# Mutating a nanobody against GTPase Era

The target is the Era-type G domain of GTPase Era from Chromobacterium violaceum.

Target sequence: HCGFVAIVGRPNVGKSTLMNHLIGQKISITSKKSQTTRHRVTGIHTEDAAQFVFVDTPGFQTYHKGALNEALNKSVKDSLGSVDCVLFLLEAMRFTAADREVMALLPKKTPVILVVNKLDKAKDKLTLQAFIDEVTAEFEFAGVEVVSAKHGQRLAELLDQVRPHLPE

Starting nanobody, numbered sequentially rather than by an antibody scheme: EVKLVESGGGLVQPGGSLRLSCAASGFAVSGALMGWYRQTPGKQRDLVADIASPALIDYGDSVKGRFTISRDNTKNTVYLQMNSLKPEDTAVYYCAAQLESDPDRMYWGQGTQVTVSS

Here is the predicted structure of the unmutated complex.
């Protein structure tokens, strides 16, 4: 398997921390897909049977600057629709209007995995599950994973959910 | 009325396997934190495993890698697959539920005995 993975979310949701843990192993630039795309590669995670090419979506970065328009929305949606899998990152227990703005840009035909990032050490599982139920009622995700980006927890499980969506 | 009925306990040799079942009624297991606890005489009940969803599962340290909790929402049933059983696993196993509608209360089954002995 080898494919492009985008990680998206509102500012300060833990995207950089998650990325750093995911690519904390030796980086290899051997992916055929990274050589044929205009996406900016931000990191690669390599396993025996798979390569996860993490990419930056250029239109998404300008989204934070303020006013949104129809052209910017289309550019972001097109960029996200061109990757093999999208990771939509949320901070656990915080589902804000800014998060919903990002969610509105998610592709419908590309697999999107909801990644809930725990910043707190202790959270009641029922409360966290109710949060997940609220979010998943608003969009059809291909999967859900709860991680700790800070502590590197459940990242292998996350990659296991992504792997089936990557082309061989 | 909330009701939890355990089954599948019994006598098994060390290294063997058992599968415990917990049939729930009066609520949907998908709306609850479902769990298995165990108790030996003279000790408090210890968490073995619990599940709120496939993304939210925990195991006690002594059973990680040997036991698997799962649920079947269509049968309203929670399972505990116990592999590589040890004499130290001998206990009464209880199904437990904490409901979203009543989060301060823990509901308990009557328990099922698991004995690991040659």
């Amino acid at each position: 398997h080898c494919g492009f993975v985008a990680i998206v979310g509102r500012p300060n949701v833990g995207k950089s921390t998650l990325m750093n843990h995911l690519i904390g192993q030796k980086i290899s630039i051997t992916s055929k897909k990274s050589q044929t795309t205009r996406h900016r590669v931000t990191g690669i995670h390599t396993e025996d049977a798979a390569q996860f090419v993490f990419v930056d979506t250029p239109g998404f970065q300008t989204y934070h600057k303020g006013a949104l328009n129809e052209a910017l929305n289309k550019s972001v949606k097109d960029s996200l629709g061109s990757v093999d899998c999208v990771l939509f990152l949320l901070e656990a227990m915080r589902f804000t209007a800014a998060d919903r703005e990002v969610m509105a840009l998610l592709p419908k035909k590309t697999p999107v995995i909801l990644v809930v990032n725990k910043l707190d050490k202790a959270k009641d599982k029922l409360t966290l599950q109710a949060f997940i139920d609220e979010v998943t009622a608003e969009f059809e995700f291909a999967g859900v994973e709860v991680v700790s980006a800070k502590h590197g927890q459940r990242l292998a499980e996350l990659l296991d959910q992504v792997r089936p969506h990557l082309p061989e | 009325e909330v009701k939890l009925v355990e089954s599948g306990g019994g006598l098994v040799q060390p290294g063997g396997s058992l599968r415990l079942s917990c049939a729930a009624s009066g609520f949907a297991v998908s709306g609850a934190l479902m769990g298995w606890y165990r108790q030996t005489p003279g000790k408090q009940r210890d968490l073995v495993a619990d599940i709120a969803s496939p993304a939210l599962i925990d195991y006690g340290d002594s059973v990680k890698g040997r036991f698997t909790i799962s649920r079947d929402n269509t049968k309203n049933t929670v399972y505990l697959q116990m592999n590589s059983l040890k004499p130290e696993d001998t206990a009464v196993y209880y199904c437990a539920a904490q409901l979203e509608s009543d989060p301060d209360r823990m509901y308990w089954g009557q328990g099922t005995q698991v004995t690991v002995s040659s």

Every structure and outcome here is computed, so each verdict rests on a prediction rather than an experiment.

## Trial 1: alanine 55 to proline

Mutating alanine 55 to proline in the binder's CDR2 loop is predicted to impair binding. Ala55 rests against target Val144. The proline variant cannot be placed reliably on the target, so its contacts offer no explanation. The starting design remains the baseline.

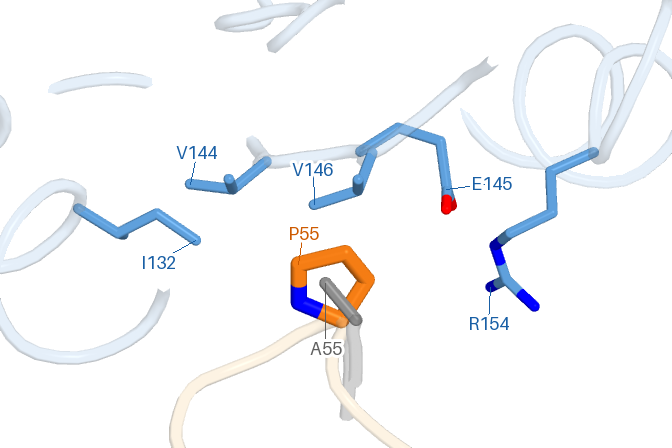
Alanine 55 to proline near target Val144, Glu145 and Val146, with the old side chain gray, the new one orange and target residues blue. In every panel, a dashed line is a polar contact in that particular model; some don't hold up in repeat predictions, and the text doesn't count them.

## Trial 2: alanine 32 to serine, glutamine 98 to arginine

Together, alanine 32 to serine in CDR1 and glutamine 98 to arginine in CDR3 are predicted to improve binding slightly. Position 32 only grazes target Leu126 in either form. Arg98 keeps glutamine's packing against Leu126 and adds a salt bridge to target Asp124, while the backbone of binder Pro54 gains a hydrogen bond to target Arg154. The new charge pair plausibly helps, although neither mutation is tested alone. Both enter the baseline.

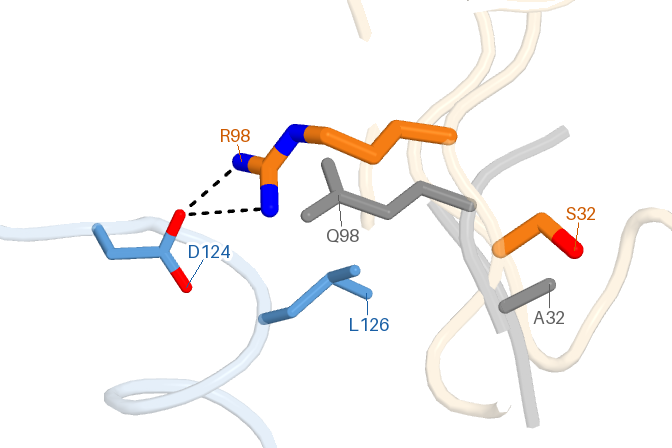
Glutamine 98 to arginine and alanine 32 to serine, with target Asp124 and Leu126.

## Trial 3: alanine 55 to proline

On the new baseline, alanine 55 to proline is again predicted to be deleterious. Proline keeps alanine's contacts with target Val144 and Glu145 and reaches Val146, and binder Gly31 and Ser53 gain contacts with target Gln129. However, binder Leu56 loses Val146, Leu33 loses target Leu126, and Pro54 loses its bond to target Arg154. The ring seems to fit at its neighbors' expense, and Ala55 stays.

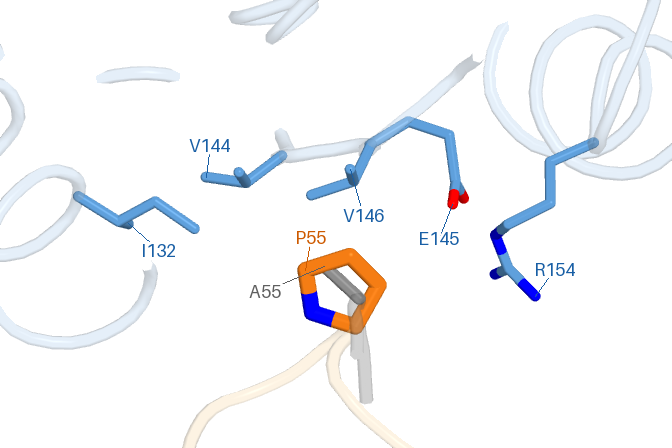
Alanine 55 to proline beside target Val144, Glu145, Val146 and Arg154.

## Trial 4: alanine 28 to threonine, glutamate 100 to proline

Combining alanine 28 to threonine with glutamate 100 to proline is predicted to be slightly advantageous. Position 28, in CDR1, has no consistent target contact before or after. In CDR3, Glu100 brushes target Leu126 and Ala130, and Pro100 brushes only Leu126. Glu100 lies near target Asp133 in the starting design, so removing its charge may ease repulsion, though the two mutations' effects cannot be separated. Both are carried forward.

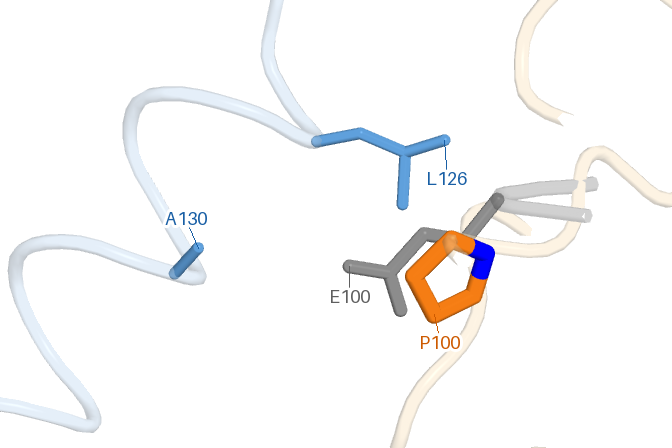
Glutamate 100 to proline, with target Leu126 and Ala130.

## Trial 5: proline 54 to arginine, isoleucine 57 to aspartate

Two CDR2 mutations, proline 54 to arginine and isoleucine 57 to aspartate, are predicted to be neutral as a pair. Pro54 and Ile57 make only faint contact with target Arg154 and Lys125, respectively. Their replacements both engage Arg154, through a backbone hydrogen bond from Arg54 and a salt bridge from Asp57. These bonds bring no evident net gain, and the baseline is unchanged.

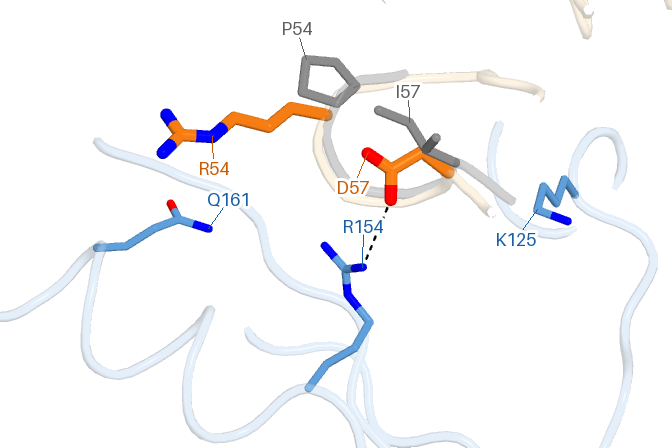
Proline 54 to arginine and isoleucine 57 to aspartate, with target Lys125, Arg154 and Gln161.

## Trial 6: isoleucine 57 to aspartate

Alone, isoleucine 57 to aspartate is predicted to destabilize the complex. Asp57 again replaces a faint contact with target Lys125 by a salt bridge to target Arg154, but now binder Asp58 loses both its packing and its salt bridge with Lys125. That looks like a poor exchange, and the previous trial suggests that Arg54 offsets it. The baseline keeps Ile57.

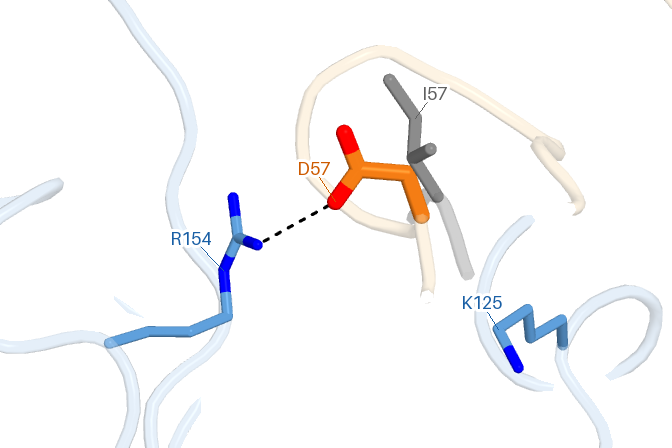
Isoleucine 57 to aspartate, with target Lys125 and Arg154.

## Trial 7: serine 53 to leucine

Changing serine 53 to leucine in CDR2 is predicted to diminish binding sharply. Ser53 forms a hydrogen bond with Gln129 on a target helix. Leucine bonds to Gln129 through its backbone instead and packs against it and target Ile132. Binder Gly31 and Pro100 gain contacts, but Leu33 and Arg98 both lose their packing against target Leu126. Trading a small hydroxyl-bearing side chain for a bulky one probably disturbs how the loops meet the helix. Ser53 is retained.

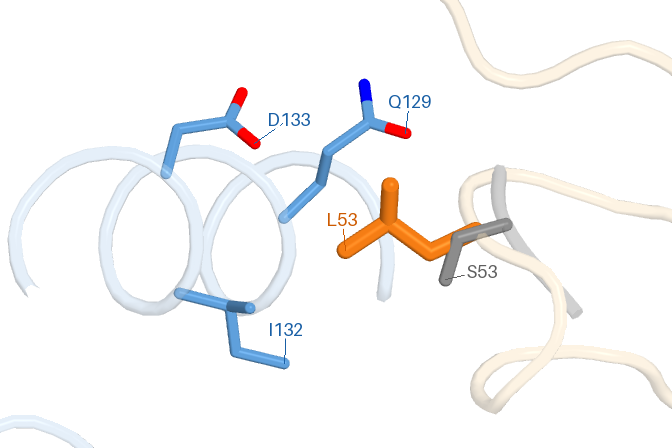
Serine 53 to leucine beside target Gln129, Ile132 and Asp133.

## Trial 8: serine 32 to aspartate

The mutation of serine 32 to aspartate is predicted to be damaging. Either residue merely skims target Leu126, and binder Pro100 gains packing there, so the contacts do not explain the result. One possibility is that a charge is costly so near a hydrophobic side chain. The baseline keeps Ser32.

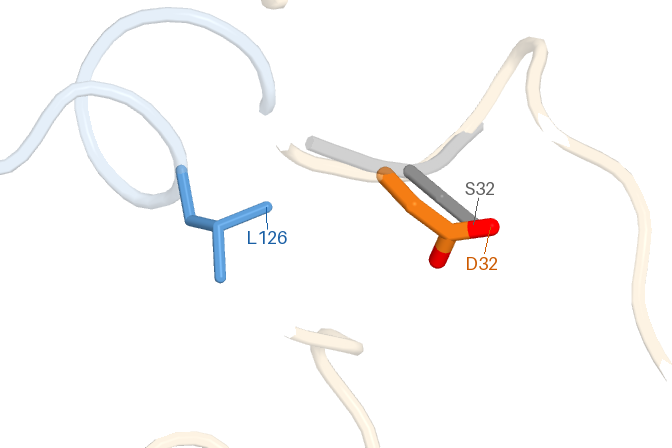
Serine 32 to aspartate next to target Leu126.

## Trial 9: alanine 52 to leucine, alanine 55 to proline

Pairing alanine 52 to leucine with alanine 55 to proline is predicted to impair binding. Ala52, in CDR2, hardly reaches target Lys125 and Gln129, whereas leucine packs against both and Leu126. Binder Lys64 also gains a salt bridge to target Glu157. Yet Pro55 again takes over the contact between binder Leu56 and target Val146. Because proline is unfavorable alone, this trial says little about leucine itself. Neither mutation is kept.

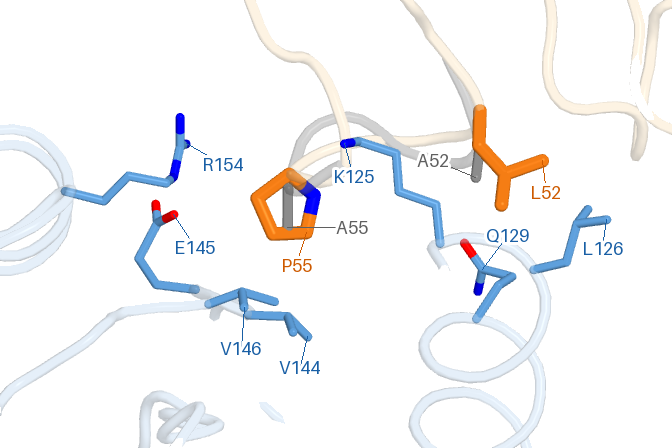
Alanine 52 to leucine and alanine 55 to proline, with target Lys125, Leu126, Gln129 and Val144 to Val146.

## Trial 10: leucine 33 to tyrosine, proline 103 to isoleucine

Leucine 33 to tyrosine in CDR1, made with proline 103 to isoleucine in CDR3, is predicted to destabilize the complex. Leu33 lies against target Lys125 and Leu126, but tyrosine keeps only Lys125. Binder Arg98 also loses its packing against Leu126, although Pro100 gains some. Position 103 stays peripheral in either form. Poorer coverage of Leu126 is a plausible cause, and both mutations are dropped.

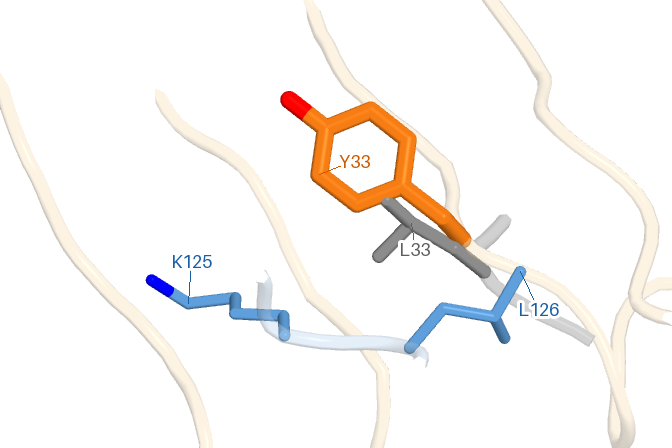
Leucine 33 to tyrosine, with target Lys125 and Leu126.

## Trial 11: alanine 52 to valine

Mutating alanine 52 to valine is predicted to boost binding. Alanine's glancing contacts with target Lys125 and Gln129 become proper packing, and no other contact is lost. Valine's two extra carbons probably fill a small gap beside the helix, where the methylene groups of lysine and glutamine offer nonpolar surface despite their polar tips. Val52 joins the baseline.

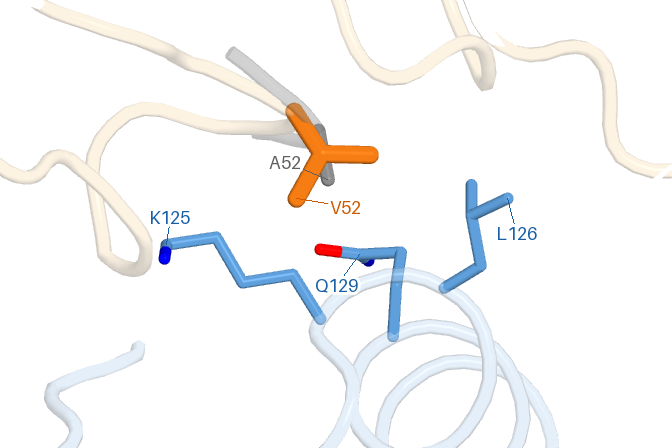
Alanine 52 to valine beside target Lys125, Leu126 and Gln129.

## Trial 12: aspartate 50 to glutamine

In CDR2, aspartate 50 to glutamine is predicted to be deleterious. Asp50 packs against target Lys125 and forms a salt bridge with it, while the uncharged glutamine scarcely touches it. Binder Leu33 also loses target Lys125 and Leu126, and Ala55 loses target Glu145. Extra packing by binder Leu56 does not compensate. The salt bridge appears to help position the surrounding interface, and Asp50 stays.

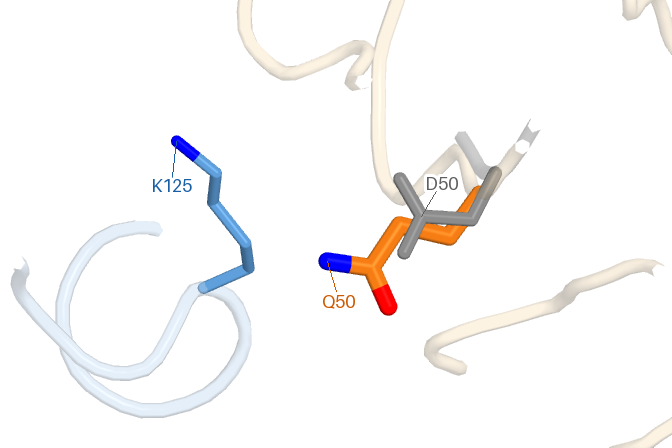
Aspartate 50 to glutamine, with target Lys125.

## Trial 13: alanine 55 to asparagine

Changing alanine 55 to asparagine is predicted to diminish binding. Where alanine rests on target Val144 and Glu145, asparagine forms a hydrogen bond to the Val144 backbone and packs against Glu145 and Val146. As with proline, reaching further along this strand does not pay, which suggests that the site suits a very small side chain. The baseline is unchanged.

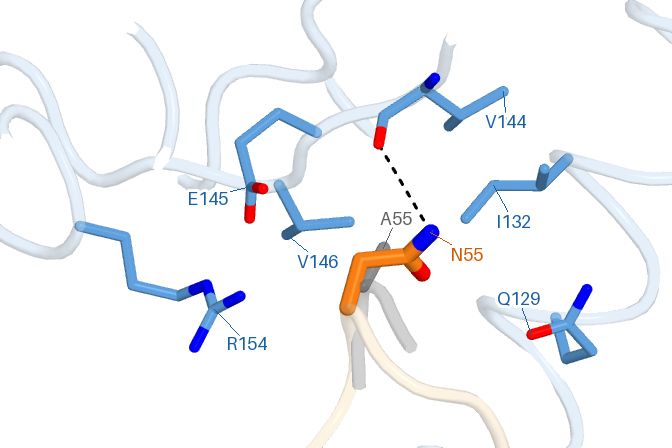
Alanine 55 to asparagine near target Val144, Glu145 and Val146.

## Trial 14: isoleucine 57 to aspartate

With Val52 in place, isoleucine 57 to aspartate is predicted to stabilize the complex slightly. Ile57 only grazes target Lys125 and Arg154. Aspartate forms its salt bridge to Arg154, and this time binder Asp58 keeps its hold on Lys125. The baseline differs from that of trial 6 only at position 52, so valine's packing may steady the loop enough for both bridges to coexist. Asp57 is carried forward.

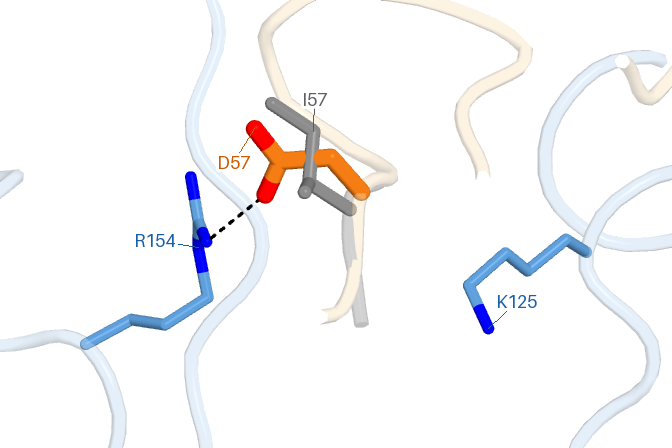
Isoleucine 57 to aspartate beside target Lys125 and Arg154.

## Trial 15: serine 53 to tyrosine, proline 100 to serine

Together, serine 53 to tyrosine and proline 100 to serine are predicted to be severely damaging. Tyr53 bonds to target Gln129 only through its backbone, and Ser100 gives up proline's packing against target Leu126. The binder shifts on the target, making new contacts through Gly31, Val52 and Pro54, while its Leu56 loses target Leu128 and Gln129 and its Asp57 loses target Arg154. Bulk at position 53 is a suspect, as with leucine, but Ser100 may contribute. Neither is kept.

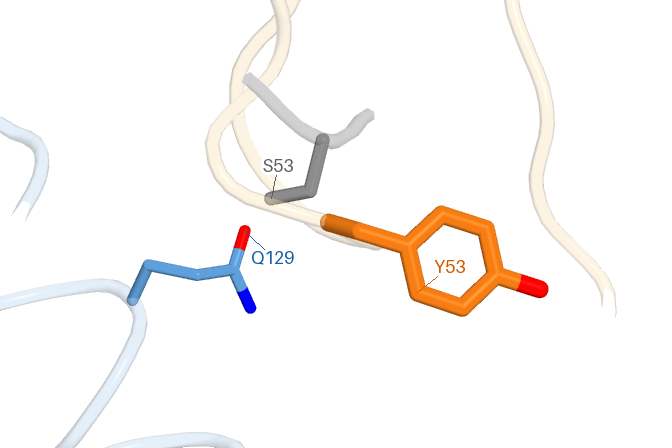
Serine 53 to tyrosine, with target Gln129.

## Trial 16: aspartate 57 to isoleucine, arginine 98 to glutamine

Reverting aspartate 57 to isoleucine and arginine 98 to glutamine is predicted to impair binding. The salt bridges to target Arg154 and Asp124 both disappear, although Gln98 still lies against target Leu126. Binder Val52 and Ala55 also lose packing against target Lys125 and Glu145, respectively. This supports a role for the charge pairs without revealing the share of each. Asp57 and Arg98 remain.

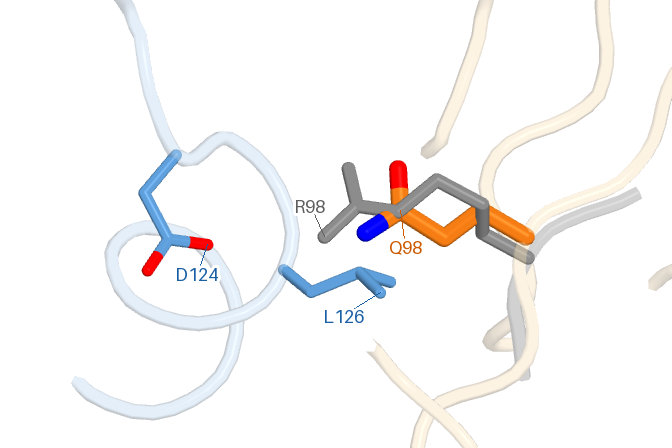
Arginine 98 to glutamine, with target Asp124 and Leu126.

## Trial 17: aspartate 57 to tyrosine

The mutation of aspartate 57 to tyrosine is predicted to be tolerated, with little change either way. Tyrosine replaces the salt bridge to target Arg154 with a hydrogen bond and packing, while binder Ala55 and Pro100 lose packing against target Glu145 and Leu126, respectively. Arg154 apparently accepts a polar aromatic partner as well as an acidic one. The baseline keeps Asp57.

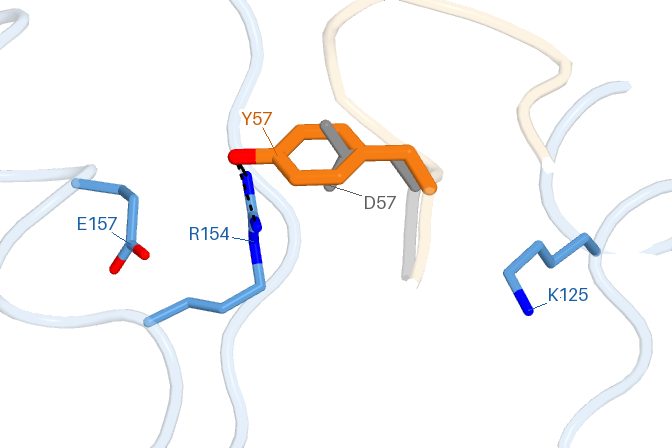
Aspartate 57 to tyrosine, with target Lys125, Arg154 and Glu157.

## Trial 18: alanine 55 to proline, aspartate 57 to isoleucine

Combining alanine 55 to proline with aspartate 57 to isoleucine is predicted to destabilize the complex greatly. Pro55 once more reaches target Val146 as binder Leu56 loses it, and Ile57 cannot form the salt bridge to target Arg154. Binder Pro100 also loses its packing against target Leu126. Two disturbances in the same short loop probably compound each other, and both mutations are discarded.

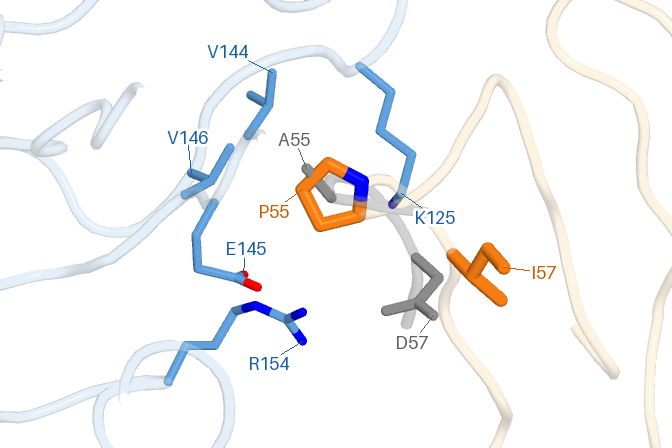
Alanine 55 to proline and aspartate 57 to isoleucine, with target Lys125, Val144 to Val146 and Arg154.

## Trial 19: aspartate 50 to glutamine, serine 53 to tyrosine

Aspartate 50 to glutamine together with serine 53 to tyrosine is predicted to diminish binding sharply. In the baseline these residues make a salt bridge to target Lys125 and a hydrogen bond to target Gln129. No trustworthy arrangement of the mutant complex emerges, so the loss of both anchors is only an inference from earlier trials. The baseline stands.

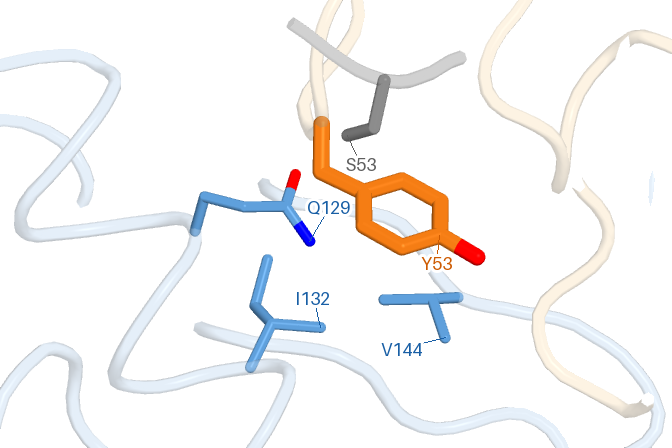
Serine 53 to tyrosine near target Gln129, Ile132 and Val144.

## The final design

The best design is the baseline set in trial 14. It carries alanine 28 to threonine, alanine 32 to serine, alanine 52 to valine, isoleucine 57 to aspartate, glutamine 98 to arginine and glutamate 100 to proline. Together these are predicted to improve binding greatly over the start, with moderate confidence in the modelled interface.

Final sequence: EVKLVESGGGLVQPGGSLRLSCAASGFTVSGSLMGWYRQTPGKQRDLVADIVSPALDDYGDSVKGRFTISRDNTKNTVYLQMNSLKPEDTAVYYCAARLPSDPDRMYWGQGTQVTVSS

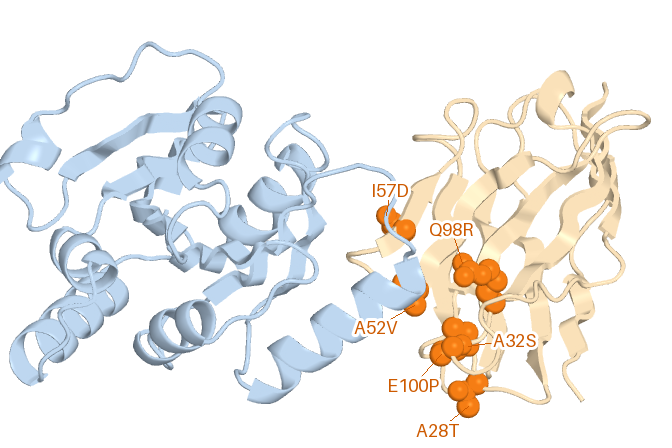
The whole final complex, with the target pale blue, the binder pale orange and the side chains that differ from the start as orange spheres.

## What this target wants from a binder

The predictions favor a binder that surrounds target Lys125 with both charge and nonpolar surface. Binder Asp50 and Asp58 supply the salt bridges, while Leu33 and the compact Val52 supply packing. The neighboring target Leu126 is covered by binder Leu33, Arg98 and Pro100, and Arg98 also pairs with target Asp124. The individual value of Arg98 and Pro100 is less certain, since these positions only change alongside others.

Along the rest of CDR2, the predictions favor a small hydrogen-bonding serine at 53, facing target Gln129, and alanine at 55, against the target strand. Hydrophobic Leu56 spans the target's helix and strand, touching Lys125, Leu128, Gln129, Ile132 and Val146. Target Arg154 takes a backbone hydrogen bond from binder Pro54 and, with Val52 present, accepts aspartate or tyrosine at 57 about equally.

The predictions disfavor bulk at binder position 53, proline or asparagine at 55, aspartate at 32 and loss of the acid at 50. Several unfavorable variants gain contacts at the mutated site, so the changes to prefer are those that add an interaction while leaving the existing grip on target Lys125, Leu126 and Gln129 intact.